# Side-chain changes in a minibinder for a PduM family protein

The target was a PduM family microcompartment protein from Vibrionaceae, possibly a single domain of it.

Target sequence: MSKTLSQQQRAVALHHSDLELGLSGVISRAPQCGVEEIQIVLPDLPFLKSLCEFDSTHKAVNTVLEAWSIGLKTVLVVHQQLIPLLSADRLGLLPTTIRDHKGVEVYWCDKPWLNYRDVALYSNCWLVTRKDVRLTDLANEHLQEHQVSLACLRR

Starting binder sequence: SESEGEILNPEEKERKRREFRRRLRELKRELEAEGVEYNESFEEAILELFEKVLRENLTGAEMEEAMERLLSLFAKFARLEDEFRKQQ

Modelled complex:
């Protein structure tokens, strides 16, 4: 995909520094501007941790919580170096999609054993798994053939 | 003449308020010259947020950054709304 995040007609790309202004009240008007999706560009780990904790006293987190409460979609656009550092048991539960900075989608699988059926639908993506995950030979072959990058959960 | 590292006093905050409104008017004229229509209620939301920012104990540098971000957000949303409306 060569499309930039800001070129989508119904999406707005915001850096976490924009969110730190405390956009409560501003974000609630996004639907009136035709905005359906907020793309959060290059958040850092402290922000992601606070978001997972639903810390509404954090201005940037509160803005995201407001966006979700009014039905806006969100995308976390995360630098690929952070993906191995993400916690699947917390971040994977949030009502948001996650992509890396090159547009590659990030999915989560918290199974201790992955066979072919478990991975067959994944392609051109990140798959965040348990640290101790085991894969069948066929599952491994699928990941390699379809450009699925495996990242282990960290604590 | 302002110290960018010191917390703004009330007189400095009033100068920043006047400056923000001036820059917002300039930005509105630029958008209108481009044929971009913007929502008056969204402008009000931006002004309300600016007033909340003014009540914080910010340095001159922090205030300038906040002002730049708010103006950028206004222009970004104005252009997105205009594009959306013209495609309906």
């Amino acid at each position: 995909m060569s499309k930039t995040l800001s070129q989508q007609q119904r999406a707005v790309a915001l850096h976490h520094s924009d969110l730190e202004l405390g956009l409560s009240g501003v974000i609630s008007r996004a639907p009136q501007c035709g905005v359906e999706e907020i793309q959060i560009v290059l958040p850092d780990l402290p922000f992601l941790k606070s978001l997972c904790e639903f810390d509404s006293t954090h201005k940037a987190v509160n803005t995201v919580l407001e966006a979700w409460s009014i039905g806006l979609k969100t995308v976390l656009v995360v630098h690929q170096q952070l993906i191995p550092l993400l916690s699947a048991d917390r971040l994977g539960l949030l009502p948001t999609t996650i992509r890396d900075h090159k547009g590659v989608e990030v999915y989560w699988c918290d199974k201790p054993w992955l066979n072919y059926r478990d991975v067959a639908l994944y392609s051109n993506c990140w798959l965040v798994t348990r640290k101790d995950v085991r894969l069948t030979d066929l599952a491994n072959e699928h990941l390699q053939e379809h450009q699925v990058s495996l990242a282990c959960l960290r604590r | 003449s302002e110290s960018e590292g010191e917390i703004l006093n009330p007189e400095e905050k009033e100068r920043k308020r006047r400056e923000f409104r001036r820059r917002l008017r300039e930005l509105k004229r630029e958008l209108e010259a481009e044929g971009v229509e913007y929502n008056e209620s969204f402008e009000e939301a931006i002004l309300e947020l600016f007033e909340k920012v003014l009540r914080e104990n910010l340095t001159g540098a922090e205030m300038e950054e906040a002002m730049e971000r708010l103006l950028s957000l206004f222009a970004k949303f104005a252009r997105l709304e205009d594009e959306f409306r013209k495609q309906q």

All structures and binding outcomes here were predicted by computation, not measured.

## Round 1: R69H and L73F

Together, R69H and L73F had a negative predicted effect relative to the starting design, which remained the current lead. In binder helix 3, R69 had formed a salt bridge with target D18, and L73 had rested against target L23. The variant could not be placed reliably on the target. Either histidine's weaker charge or phenylalanine's bulk might have been responsible.

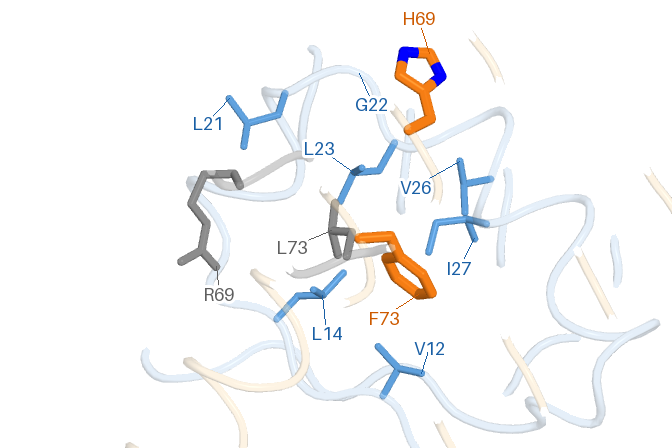
R69H and L73F near target L21, L23 and V26, with old side chains gray, new ones orange and target residues blue. In every panel, a dashed line is a polar contact in that particular model; a bond that most other predictions lack is treated as absent in the text.

## Round 2: S41Y

The predicted effect of S41Y, in helix 2, was negative. Serine had made a backbone hydrogen bond with target R29. Tyrosine has the same backbone, so its large ring may have been the obstacle, although no dependable complex emerged to show this.

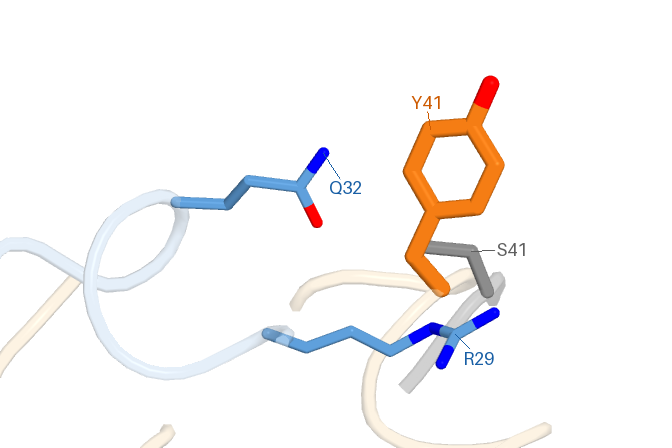
S41Y beside target R29 and Q32.

## Round 3: F77I

F77I had a negative predicted effect. From helix 3, the phenylalanine ring had lain against target V12, A30 and C33. With isoleucine the binder's placement became uncertain, suggesting that this nonpolar patch required a particular size and shape as well as hydrophobicity.

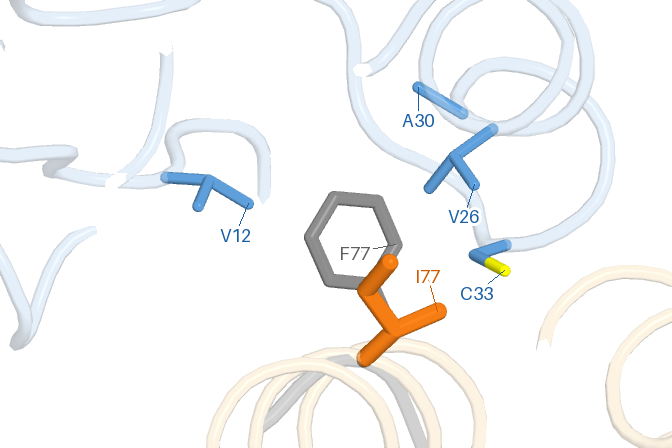
F77I laid onto the earlier design's pose, among target V12, V26, A30 and C33.

## Round 4: R69Y

For R69Y, the prediction was negative. Uncharged tyrosine could not replace arginine's salt bridge to target D18, a plausible reason why the model found no clear binding arrangement.

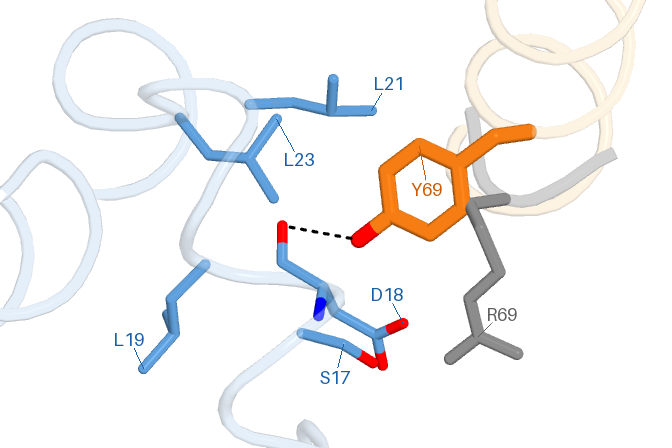
R69Y near target D18, L21 and L23.

## Round 5: L49A and A66I

Pairing L49A with A66I gave a negative predicted effect. Binder L49, in helix 2, had contacted target L23 and V26, while A66, in helix 3, had only grazed target L21. One change removed bulk and the other added it, and the uncertain complex could not separate their contributions.

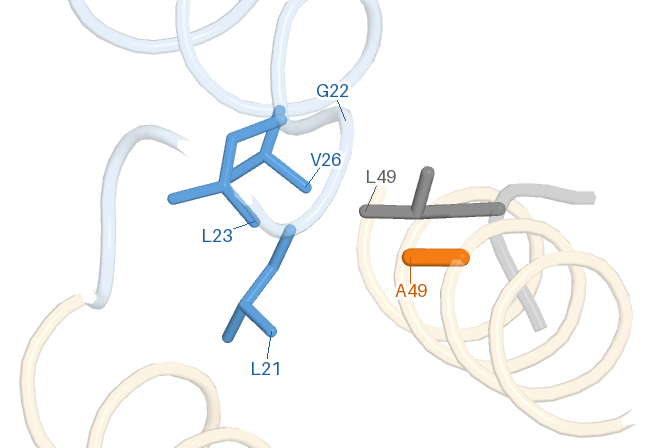
L49A opposite target L21, G22, L23 and V26.

## Round 6: F77M

F77M came out negative in the prediction, with no reliable placement. Methionine is nonpolar and flexible, but it presumably could not cover target V12, A30 and C33 as the flat, rigid ring had.

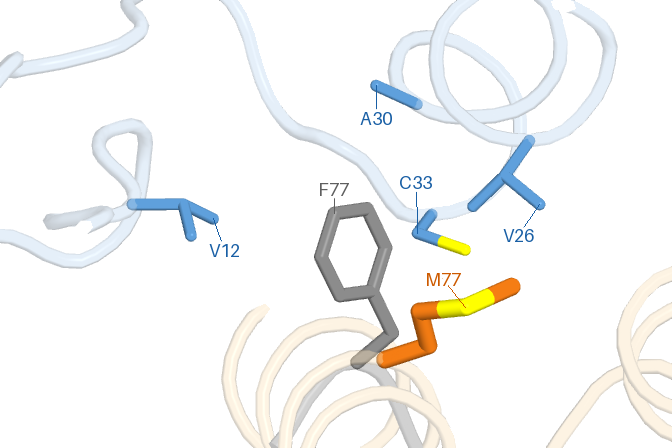
F77M superimposed on the earlier design's pose, with target V12, V26, A30 and C33.

## Round 7: Q87H

The predicted effect of Q87H was neutral, and the change was not kept. Near the end of helix 3, glutamine had hydrogen-bonded to target Q9, whereas histidine made no lasting contact. That bond therefore seemed to contribute little.

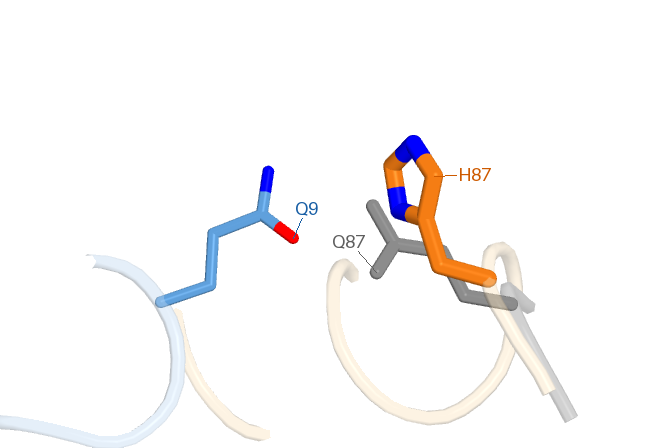
Q87H beside target Q9.

## Round 8: E56Q

E56Q, in a binder loop, had a negative predicted effect. Glutamate had formed a salt bridge with target K59, and the variant's position was unresolved. Because glutamine is similar in size but neutral, the charge was probably what mattered.

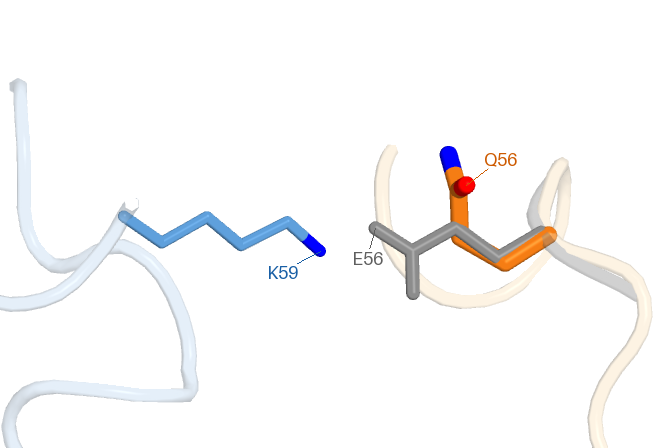
E56Q laid onto the earlier design's pose, next to target K59.

## Round 9: F42K

With F42K, the predicted effect was negative. This helix 2 phenylalanine had leaned on target V26 and R29. Lysine gave no trustworthy complex, perhaps because it brought a positive charge close to a nonpolar valine and a like-charged arginine.

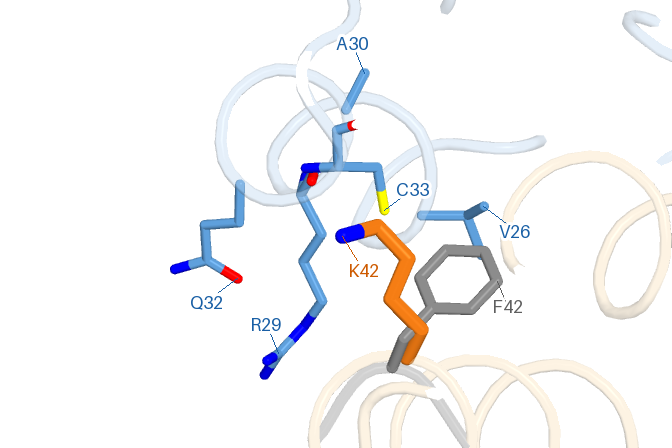
F42K superimposed on the earlier design's pose, near target V26, R29 and C33.

## Round 10: K76V

K76V produced a negative predicted effect. The helix 3 lysine had lain along target V12 and hydrogen-bonded to the backbone of target A13. The new contacts were uncertain, but valine is short, has no side-chain donor and suits helices less well, any of which could have counted.

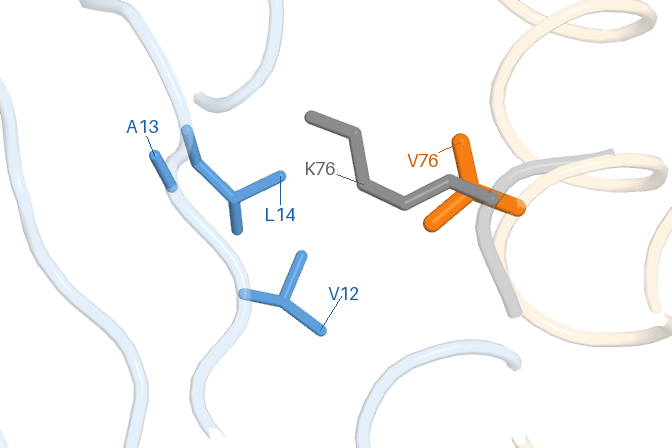
K76V beside target V12, A13 and L14.

## Round 11: E56W and R69K

The combination of E56W and R69K was negative in its predicted effect, leaving the starting design as the current lead. The original residues had formed salt bridges with target K59 and D18, respectively. Tryptophan removed a charge, while lysine kept one on a shorter side chain. No reliable complex resulted, and since losing the charge at binder position 56 might alone have sufficed, lysine's effect remained unknown.

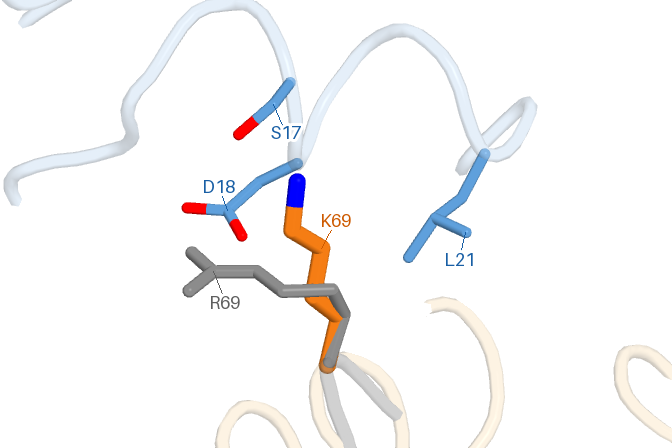
R69K laid onto the earlier design's pose, near target S17, D18 and L21.

## Round 12: L49A

On its own, L49A had a positive predicted effect, and the variant became the current lead. Leucine had pressed against target L23 and V26, whereas alanine only brushed target L21 and G22. Binder A45 gained contacts with target G25 and V26, and target C33 exchanged its contact with binder F77 for one with F42.

The smaller side chain may have let helix 2 settle closer to the target's helix. The result also implicated A66I in round 5, at least in combination with L49A.

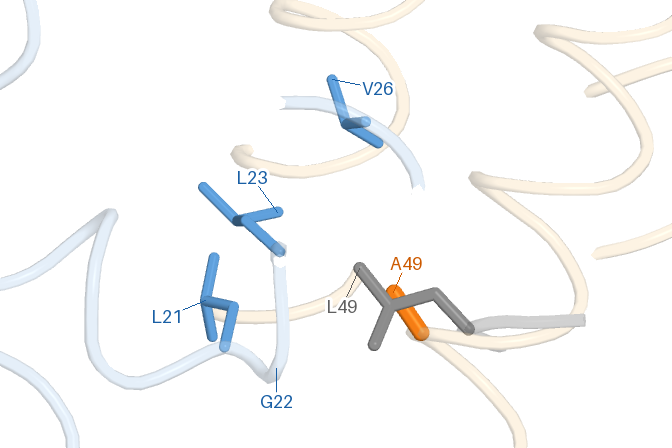
L49A with target L21, G22, L23 and V26.

## Round 13: F42Y and A45Y

Adding F42Y and A45Y to the current lead had a strongly negative predicted effect. Binder F42 had touched target V26, R29 and C33, and binder A45 had fitted against target G25, V26 and R29. The variant could not be positioned with confidence. Tyrosine in alanine's small space may have wedged the helices apart, although the added hydroxyl at position 42 could also have contributed.

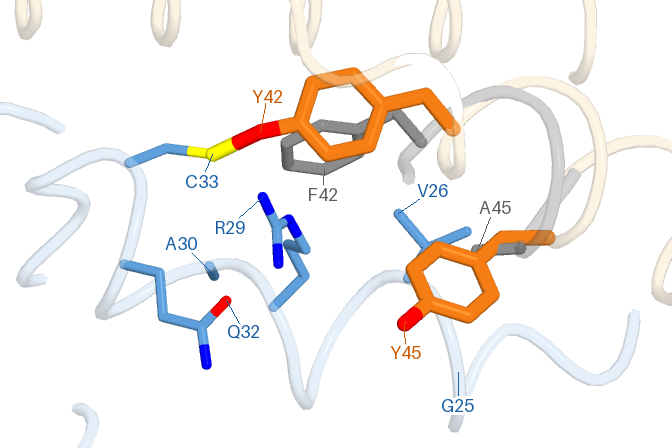
F42Y and A45Y facing target G25, V26, R29 and C33.

## Round 14: L73V and L80A

The predicted effect of L73V with L80A was positive, and both helix 3 changes entered the current lead. Valine kept the contact with target L23 and added one with target D18. Alanine, like the leucine before it, only skimmed target V12, C33 and V35.

Binder V53, K76 and F77 gained contacts with target L21, V12 and L14, respectively, while binder F84 lost target Q32. Reduced bulk may again have improved the fit, but neither change was tested alone.

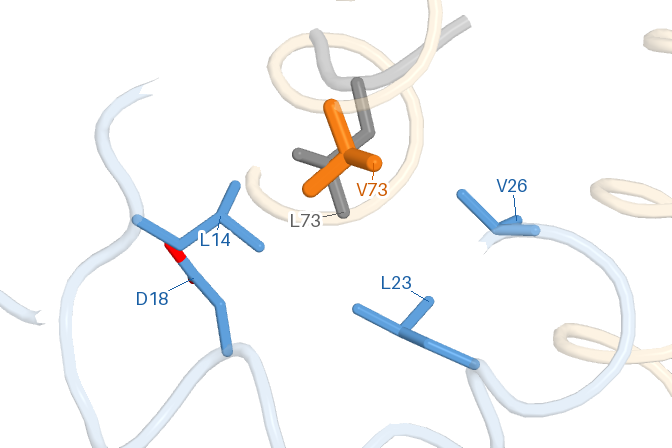
L73V among target L14, D18, L23 and V26.

## Round 15: F77P

F77P had a large negative predicted effect. In the current lead, the ring had nestled among target V12, L14, V26, A30 and V35. Proline left no credible complex, probably because it both vacated this hydrophobic patch and disturbed the backbone hydrogen bonding of helix 3.

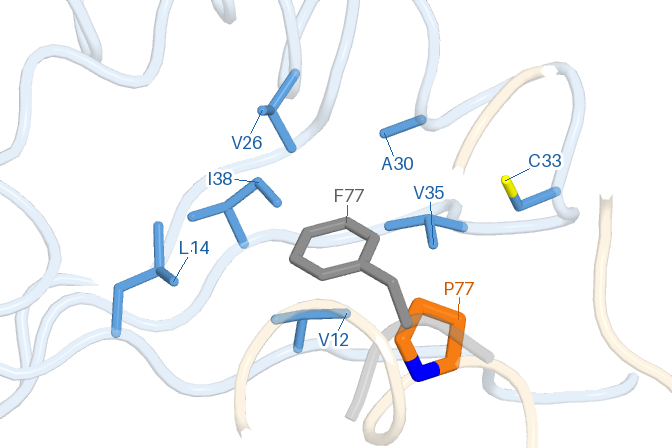
F77P with target V12, L14, V26, A30 and V35.

## Round 16: F42L

For F42L the predicted effect was positive, and the change joined the current lead. Phenylalanine had contacted target V26, R29 and C33, but leucine made only glancing contact with R29. That target arginine gained packing against binder S41 and lost it against A45. These contacts did not readily explain the improvement.

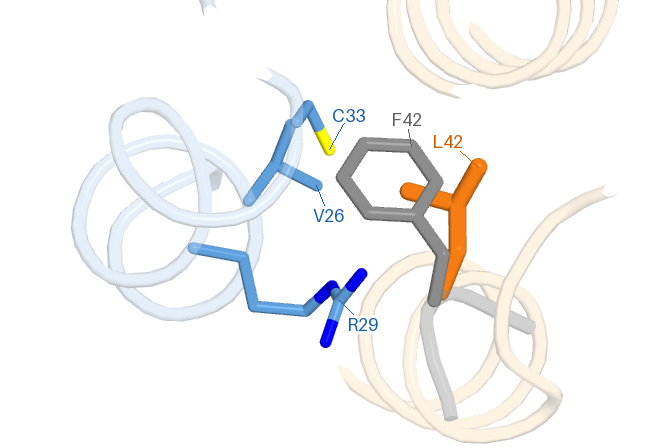
F42L near target V26, R29 and C33.

## Round 17: F84Y

F84Y was essentially neutral in the prediction, so the current lead stood. Either ring, late in helix 3, rested on target C33 and G34, suggesting that the hydroxyl mattered little. A new contact between binder R69 and target H15 brought no evident advantage.

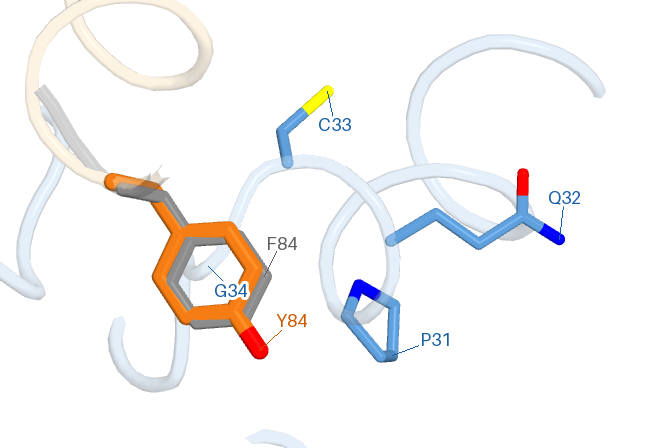
F84Y beside target P31, Q32, C33 and G34.

## The design with F42L, L49A, L73V and L80A

The best design overall came from round 16 and carried F42L, L49A, L73V and L80A. Relative to the start, their combined predicted effect was strongly positive.

Final binder sequence: SESEGEILNPEEKERKRREFRRRLRELKRELEAEGVEYNESLEEAILEAFEKVLRENLTGAEMEEAMERLLSVFAKFARAEDEFRKQQ

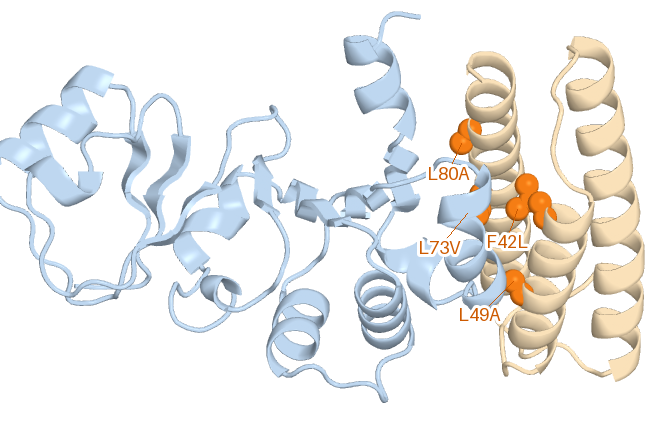
The whole final complex, with the target pale blue, the binder pale orange and side chains that differ from the start as orange spheres.

## What this target wants from a binder

The predictions favored a hydrophobic center built on binder F77, whose ring covered target V12, V26, A30, C33 and V35. Around it, binder A45 and I46 met target V26, binder V53 and L70 met target L21, and binder V73 met target L23. They also favored specific polar partners: an acid at binder position 56 for target K59, arginine at 69 for target D18, and lysine at 76 for the backbone of target A13.

Elsewhere on the binder, the preferred side chains were modest in size: serine at 41, leucine at 42, alanine at 49 and, tested only as a pair, valine at 73 with alanine at 80. Positions 84 and 87 tolerated the substitutions tried.

The predictions argued against replacing F77, removing those polar partners, or placing lysine at 42 or tyrosine at 41. Added bulk at 45, 66 and 73 also appeared unfavorable, although that evidence came only from paired changes.